The target is a DUF4258 domain-containing protein: MELRFYLDSATGQPHIRNHGVDEEEVEDVLTNPGEDRPGRDGSRVAIGRTASGRYLKVVYVRDPKQDSVFVITAYELRGKPLLAYRRRQRRKHR

The starting binder is a nanobody (VHH): EVQLVESGGGLVQPGGSLRLSCAASGFIDYVNQMYWVRQAPGKGLEWVSEIYGPGGNTKYADSVEGRFTISRDNAKNTLYLQMNSLRPEDTAVYYCAKYVNTDPDGTDIKLSRGQGTLVTVSS

Modelled complex:
């Protein structure tokens, strides 16, 4: 899977770095997401766990022709949103 | 805030050509993806083409590859779609579009697009 990242125009670096997230963490989640669903405006939302144990929400768009994706943003899931995700995972595995 | 305005649509015969323009205002970075999408009457949005990266990499839907060419002119803040060998099934309202952040910290996004420009391909 090829990943392309939305770039911060001021720094030229992936925007996700502004949220303390690196490319490898996003790849961890997208390779084996716990949840992957349609998002706003034709995007997709993936939620999952990184190798280091963080939970991320990743907003991305699939390239229609290829096994590649454009990652728009990603950030760590904490608090109520994380608890909600964990409840959904428990129901799914019952 | 980014604003996008499409133009260049019209009535054209099958086999003809049109060049669509998308004038952008506000801050537009050329390294991130910009898109052409279209909506035929009574149908949903269909991805047509994208351009991304500093080198201007391009991708196309199978239905238009070889006939359409996306390009941009950063000095004019303008995105283009050159459409050749047009067919009746290309009839649609065409939009240029870009994903933008909807809050200051960039944790939410929307697809920004203009009002569209109508392309009708008919004998």

The site spans several target strands, with the hydrophobic Val59, Val61, Phe70 and Ile72 alongside a polar stretch from Arg40 to Ser43. The nanobody's CDR3 loop covers much of this surface and reaches the target's helical His15 and His19. CDR1 lies by target Tyr6 and Leu7, while CDR2 and the framework meet the charged target residues Arg4, Asp63 and Lys65.

All structures and binding changes here come from computational prediction, not from measurement. Residues are numbered sequentially along each chain, without an antibody numbering scheme. Each design is compared with its parent, the best design up to that point.

## Design 1: Asp108→Glu

Is there any binding benefit from Asp108→Glu?

Prediction: No benefit, and no harm.

In CDR3, Asp108 forms a salt bridge with target Arg40. Glutamate carries the same charge on a longer arm, yet only grazes that arginine. The bridge therefore seems to contribute little, and the parent keeps Asp108.

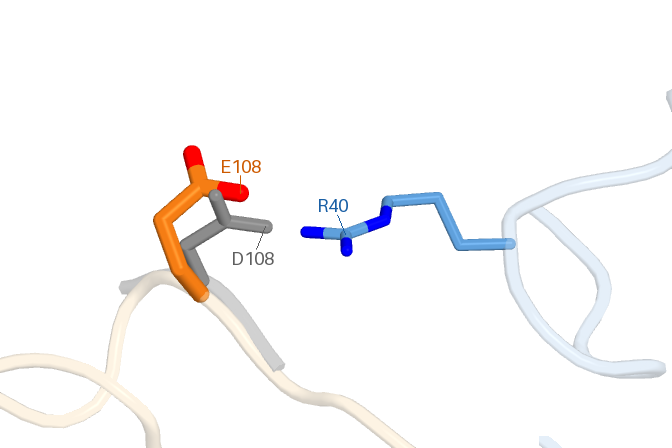
Asp108→Glu, with the old side chain in gray, the new one in orange and the target's Arg40 in blue. These views use one predicted model apiece and draw its polar contacts as dashes; the discussion ignores those that don't recur across predictions.

## Design 2: Ile109→Tyr

In terms of binding, is Ile109→Tyr an improvement or a regression?

Prediction: An improvement.

Ile109 in CDR3 rests on target Val59 and Ile72, and its backbone hydrogen-bonds to target Arg40. Tyrosine keeps all of this, packs against the target's Arg40 and Ser43, and adds hydrogen bonds to Ser43 and the Arg40 backbone. The ring probably fills this partly hydrophobic, partly polar spot more fully. Although binder Gly106 loses its backbone hydrogen bond to target His15, this design becomes the parent.

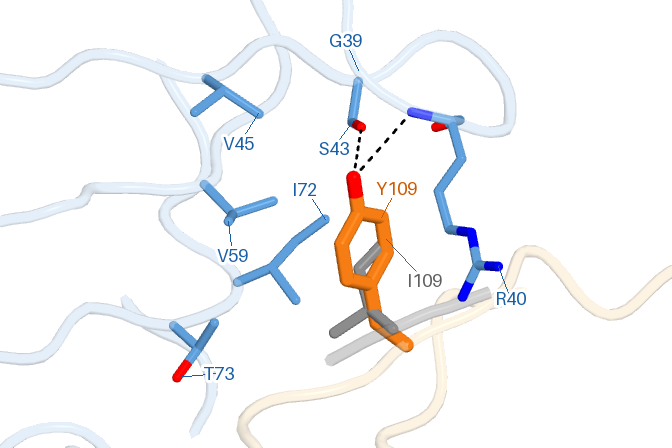
Ile109→Tyr among target residues including Arg40, Ser43, Val59 and Ile72.

## Design 3: Tyr109→Glu/Leu111→Arg

How does the Tyr109→Glu/Leu111→Arg variant bind compared with the parent?

Prediction: It binds far more weakly.

The mutations remove the CDR3 tyrosine and a leucine that lies against target Asp41. The variant cannot be placed reliably on the target, so its new contacts are unknown. A charged glutamate beside target Val59 and Ile72 is a plausible problem, but either mutation could be responsible. Neither is kept.

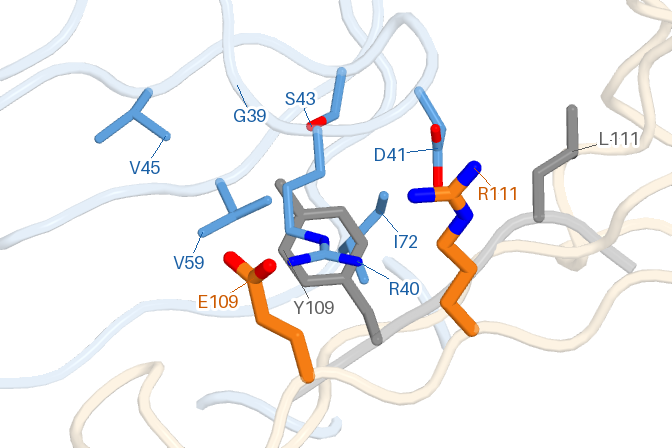
Tyr109→Glu/Leu111→Arg with target Arg40, Asp41, Ser43, Val59 and Ile72.

## Design 4: Asn101→Leu

Does Asn101→Leu push affinity up or down?

Prediction: Up, by a large margin.

Asn101 in CDR3 touches target Tyr6. Leucine lies against both Tyr6 and target His15, and the backbone hydrogen bond from binder Gly106 to His15 returns. A nonpolar side chain probably suits these rings better than a polar amide, which must shed water to sit there. Leu101 is carried forward.

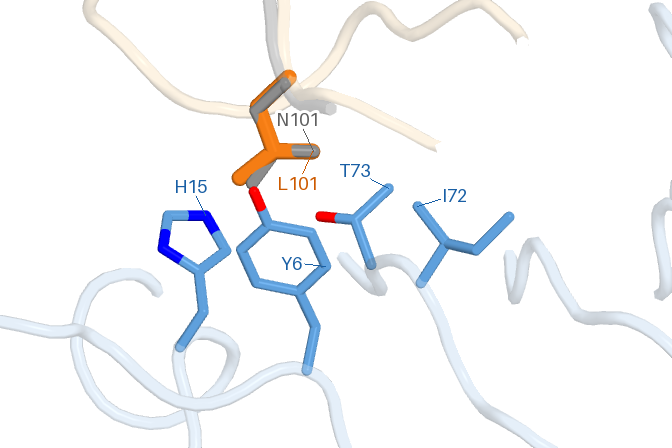
Asn101→Leu beside target Tyr6, His15, Ile72 and Thr73.

## Design 5: Gln33→Glu

Does Gln33→Glu make a better binder, a worse one or an equivalent one?

Prediction: An equivalent one.

Gln33 in CDR1 leans on target Phe70. Glutamate does too, and it gains a salt bridge to target Arg4, but it also brings negative charge close to target Asp63. Attraction and repulsion may offset each other, or the bridge may simply be worth little. The parent stands.

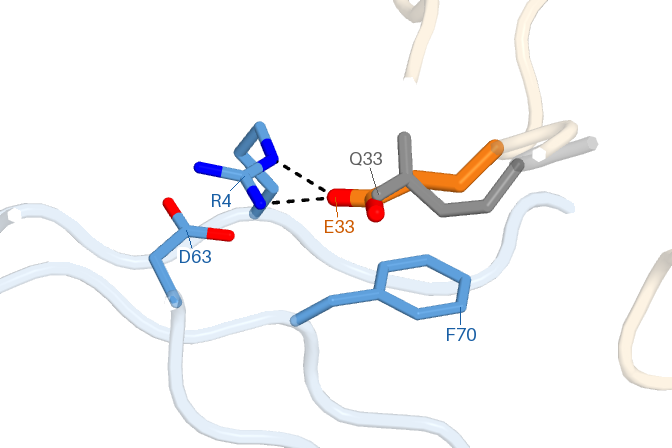
Gln33→Glu with target Arg4, Asp63 and Phe70.

## Design 6: Asp29→Ser

Does binding gain anything from Asp29→Ser?

Prediction: Nothing gained, nothing lost.

Asp29 sits in CDR1 at the edge of the interface, just brushing target Tyr6, Leu7 and Ser9. The smaller, neutral serine brushes only Ser9. There seems to be little here to lose, and the mutation is not kept.

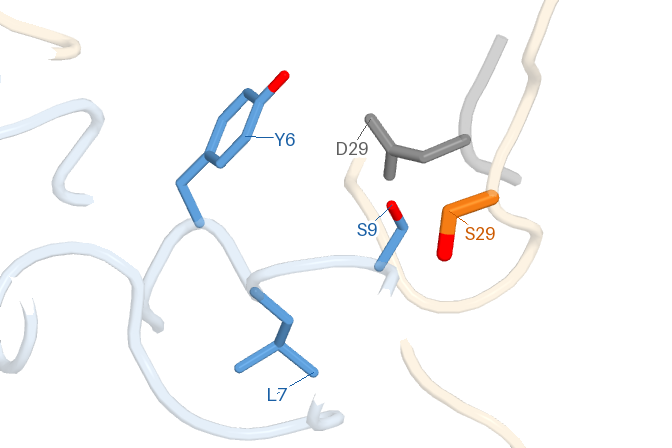
Asp29→Ser near target Tyr6, Leu7 and Ser9.

## Design 7: Val31→Phe/Gln33→Pro

Is Val31→Phe/Gln33→Pro an improvement or a regression in binding?

Prediction: An improvement.

Both CDR1 positions keep their partners, 31 against target Leu7 and 33 against target Phe70. Elsewhere, binder Trp47 now meets target Asp41 and Gly42, and binder Glu50 meets target Pro64. Phenylalanine offers more hydrophobic surface and proline restricts the loop's backbone, so either could help, and this design cannot separate them. Both enter the parent.

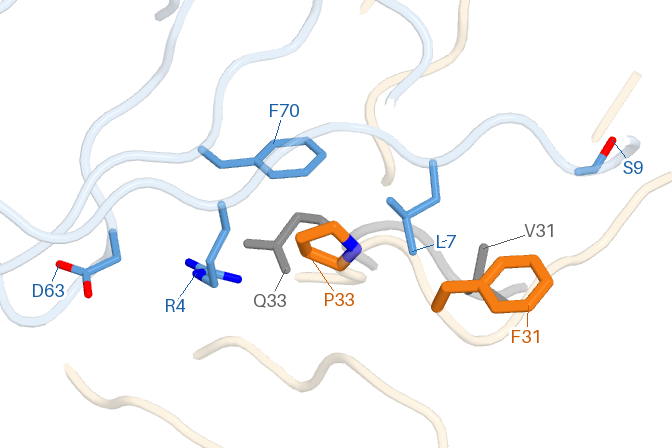
Val31→Phe/Gln33→Pro with target Arg4, Leu7, Ser9, Asp63 and Phe70.

## Design 8: Tyr99→Trp

How does binding with Tyr99→Trp compare with the parent's?

Prediction: It is about the same.

Tyr99 in CDR3 covers target Val61 and Ile72 and hydrogen-bonds to the backbone of target Asp41. Tryptophan gives up that bond but spreads further, adding packing with the target's Asp41, Ser43 and Phe70. Binder Trp47 and Glu50 lose their recently gained contacts, while the backbone of binder Tyr60 bonds to target Lys65. Broader packing may make up for the losses. Tyr99 stays.

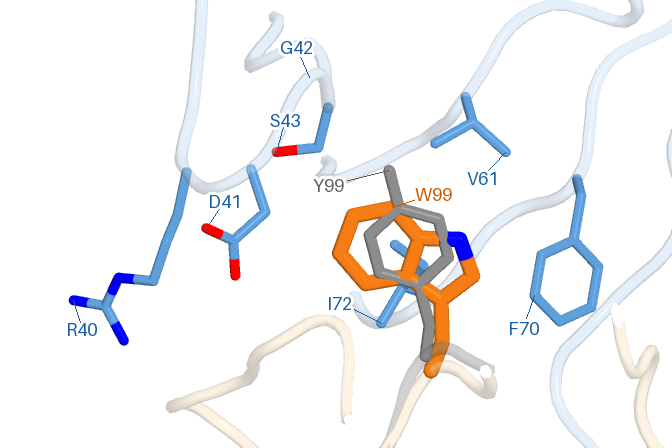
Tyr99→Trp among target Asp41, Ser43, Val61, Phe70 and Ile72.

## Design 9: Pro33→Glu

Which way does Pro33→Glu move affinity?

Prediction: Down.

Glutamate keeps the contact with target Phe70 and again bridges to target Arg4. Binder Asn32 and Tyr60 gain contacts, but binder Trp47 and Glu50 lose their packing on target Asp41, Gly42 and Pro64. Since glutamate matches glutamine in design 5 yet trails proline here, proline probably supplies some of design 7's predicted gain, perhaps by shaping CDR1. The parent keeps it.

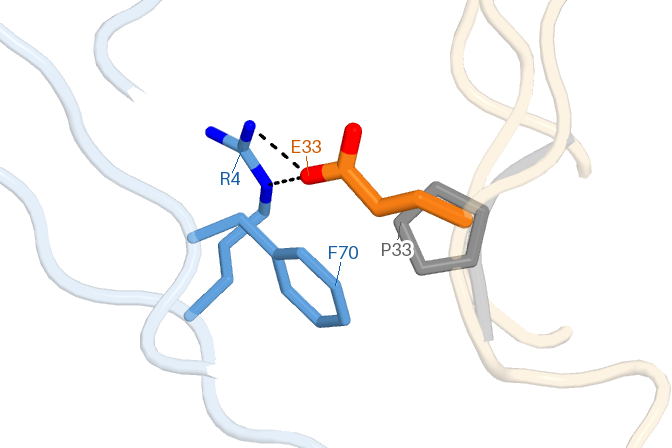
Pro33→Glu beside target Arg4 and Phe70.

## Design 10: Leu101→Gln/Tyr109→Leu

Is the Leu101→Gln/Tyr109→Leu binder better, worse or equivalent?

Prediction: Far worse.

Gln101 still reaches target Tyr6 and His15, but puts a polar amide against them. Leu109 holds on to target Val59 and Ile72 while losing the tyrosine's packing and hydrogen bonds with target Arg40 and Ser43. Designs 2 and 4 suggest that both mutations could hurt, though their shares are unknown. Both are dropped.

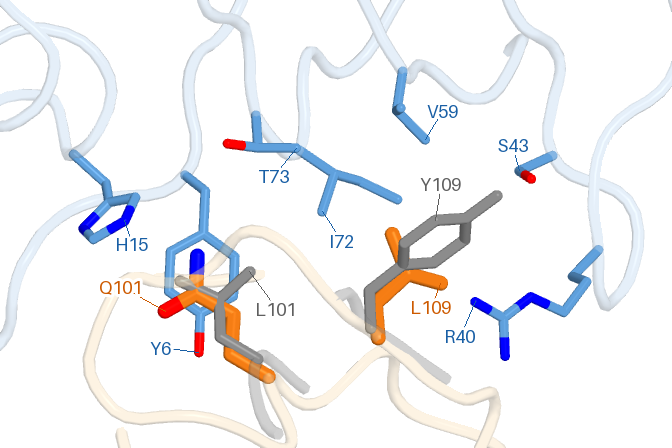
Leu101→Gln/Tyr109→Leu with target Tyr6, His15, Arg40, Ser43, Val59 and Ile72.

## Design 11: Tyr99→His

Does Tyr99→His bring any binding benefit?

Prediction: None. It is a liability.

Histidine contacts target Val61, Phe70 and Ile72 but lacks the tyrosine's hydrogen bond to target Asp41. Binder Trp47 also loses contact with target Asp41 and Gly42, while binder Lys59 gains a salt bridge to target Glu2. Tryptophan manages without those same contacts, so the likelier cause is a smaller, more polar ring on a hydrophobic patch. The parent is unchanged.

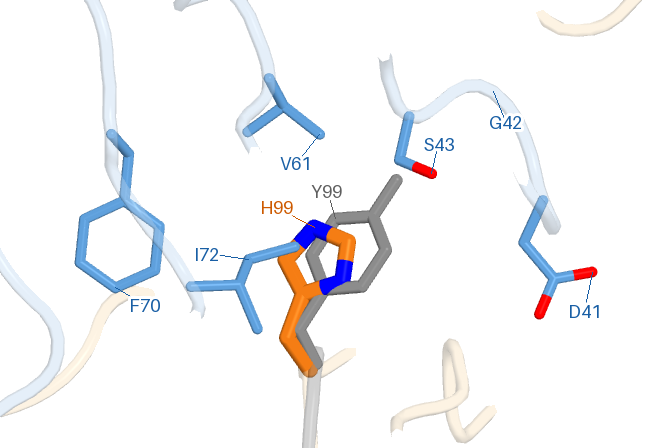
Tyr99→His near target Asp41, Val61, Phe70 and Ile72.

## Design 12: Tyr109→Phe

For binding, is Tyr109→Phe a step forward or a step back?

Prediction: Neither; it is on par with the parent.

Removing the hydroxyl removes the side chain's hydrogen bonds to target Ser43 and the target Arg40 backbone. The ring still fits against the target's Arg40, Ser43, Val59 and Ile72, and the residue's own backbone bond survives. This points to the ring as the source of tyrosine's advantage over isoleucine. Tyr109 remains.

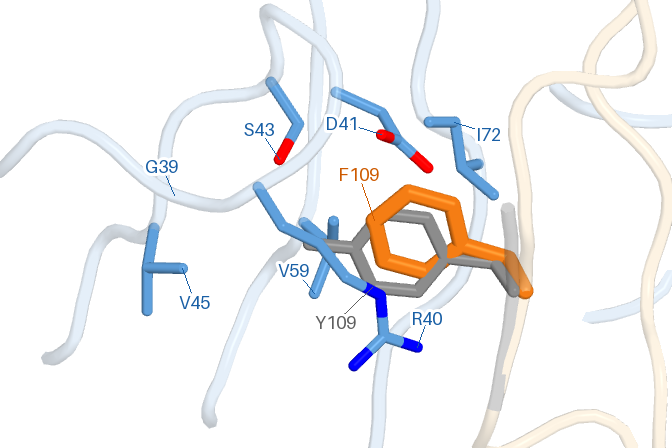
Tyr109→Phe among target Arg40, Ser43, Val59 and Ile72.

## Design 13: Val100→Ile

How well does the Val100→Ile variant bind next to the parent?

Prediction: It binds much as the parent does.

Although its CDR3 neighbors both press on the target, Val100 makes only glancing contact with target Tyr6, and so does isoleucine. The extra carbon apparently finds nothing to fill. Binder Trp47 loses contact with target Asp41 at no evident cost, and valine stays.

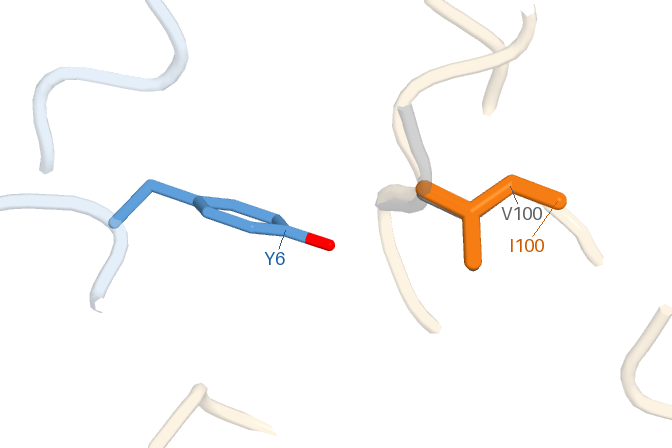
Val100→Ile beside target Tyr6.

## Design 14: Tyr99→Ile

Does Tyr99→Ile raise or lower affinity?

Prediction: It lowers it.

Isoleucine sits on target Val61, Phe70 and Ile72 with no hydrogen bond to target Asp41, and binder Trp47 again loses target Asp41 and Gly42. Hydrophobicity alone seems insufficient. Taken with tryptophan and histidine, this suggests that position 99 needs a large aromatic ring. The parent keeps its tyrosine.

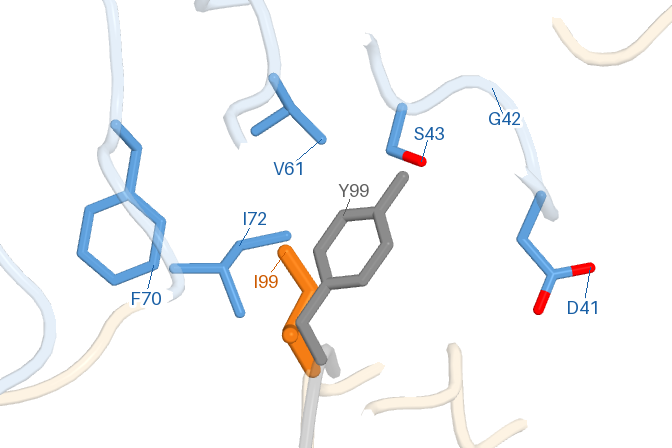
Tyr99→Ile with target Asp41, Val61, Phe70 and Ile72.

## Design 15: Glu50→Leu

How does Glu50→Leu rate: better binder, worse binder or equivalent?

Prediction: Equivalent.

Glu50 in CDR2 forms a salt bridge with target Arg4 but lies near the like-charged target Asp63. Leucine removes both interactions and still touches target Pro64, although binder Ala61 no longer does. The lost attraction and the relieved repulsion may roughly cancel. Glu50 is retained.

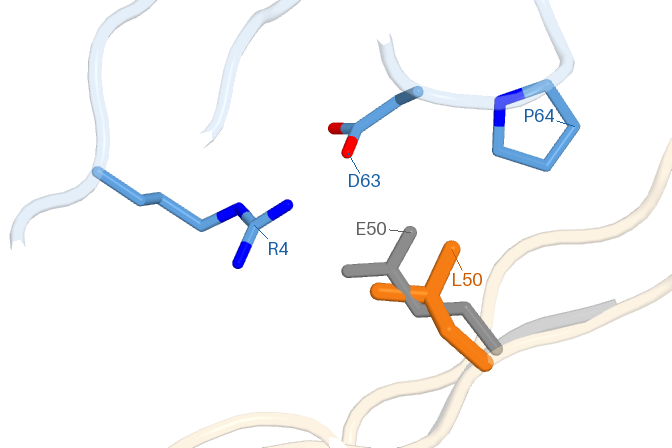
Glu50→Leu near target Arg4, Asp63 and Pro64.

## Design 16: Thr107→Phe

Is Thr107→Phe of any benefit to binding?

Prediction: It neither helps nor harms.

Thr107 in CDR3 rests against target Tyr75. Phenylalanine keeps that contact and extends to target His19. Extra aromatic packing often helps, and the contacts do not explain why it makes no difference here. Threonine stays in the parent.

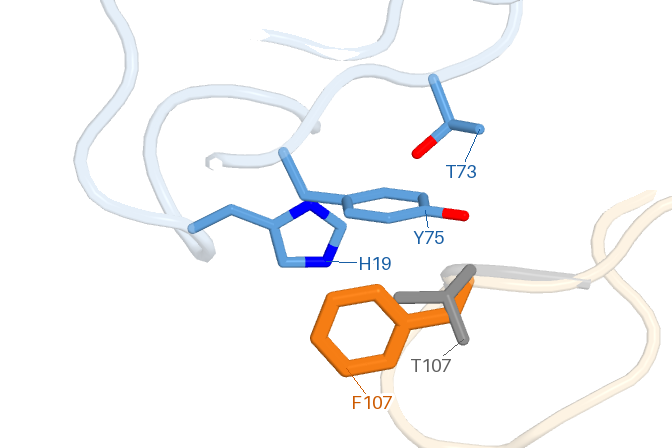
Thr107→Phe with target His19, Thr73 and Tyr75.

## Design 17: Tyr109→Trp

Does binding improve or regress with Tyr109→Trp?

Prediction: Neither; it stays about level.

Tryptophan preserves the tyrosine's packing and its backbone bond to target Arg40, and also reaches target Asp41. The hydroxyl's hydrogen bonds disappear, as does the backbone bond from binder Leu111 to Asp41. The spot appears to accept a larger ring without rewarding it, so the mutation is not kept.

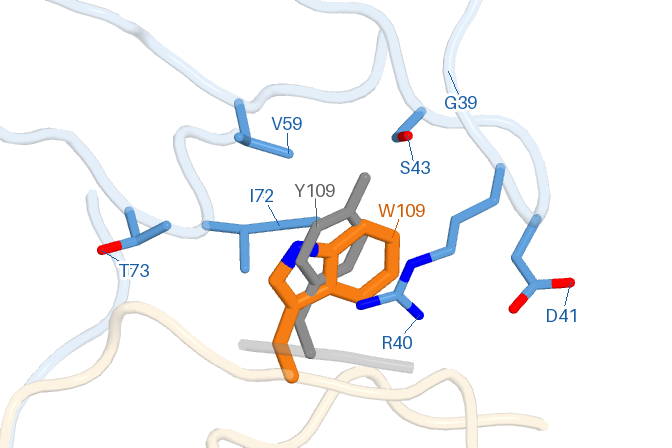
Tyr109→Trp among target Arg40, Asp41, Ser43, Val59 and Ile72.

## What this target wants

The best of the series is design 7, which carries Val31→Phe/Gln33→Pro/Asn101→Leu/Ile109→Tyr. It is predicted to bind far better than the starting nanobody, and its interface is modelled with confidence.

Its sequence is: EVQLVESGGGLVQPGGSLRLSCAASGFIDYFNPMYWVRQAPGKGLEWVSEIYGPGGNTKYADSVEGRFTISRDNAKNTLYLQMNSLRPEDTAVYYCAKYVLTDPDGTDYKLSRGQGTLVTVSS

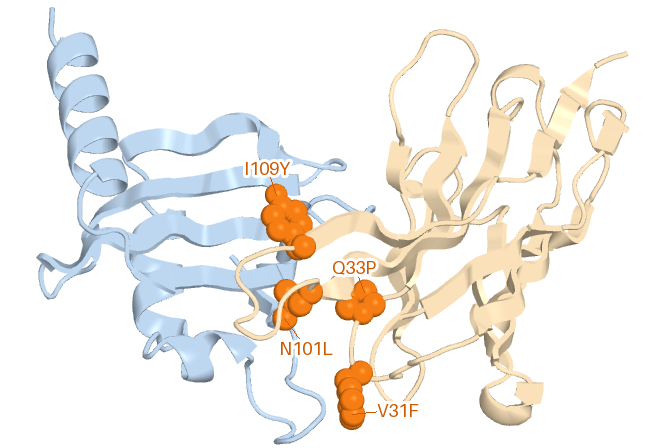
The whole final complex, with the target in pale blue, the binder in pale orange and the side chains that differ from the start as orange spheres.

The predictions favor a binder that packs closely through CDR3 positions 99, 101 and 109. Position 99 does best with a large aromatic, tyrosine or tryptophan, over target Val61 and Ile72. Position 101 favors nonpolar leucine against target Tyr6 and His15. Position 109 favors an aromatic ring that spans from target Val59 and Ile72 to Arg40 and Ser43, with tyrosine, phenylalanine and tryptophan about equal. In CDR1, proline is favored at 33, against target Phe70. It is accompanied by Phe31, whose own contribution is unresolved.

The predictions argue against histidine or isoleucine at binder position 99 and against trading Pro33 for glutamate. The largest predicted losses come from double mutations that remove the ring at 109 while making 101 or 111 polar or charged. The mutations tried at 29, 50, 100, 107 and 108 matter little, and in these models well-placed packing appears to count for more than salt bridges to the target's Arg4 or Arg40.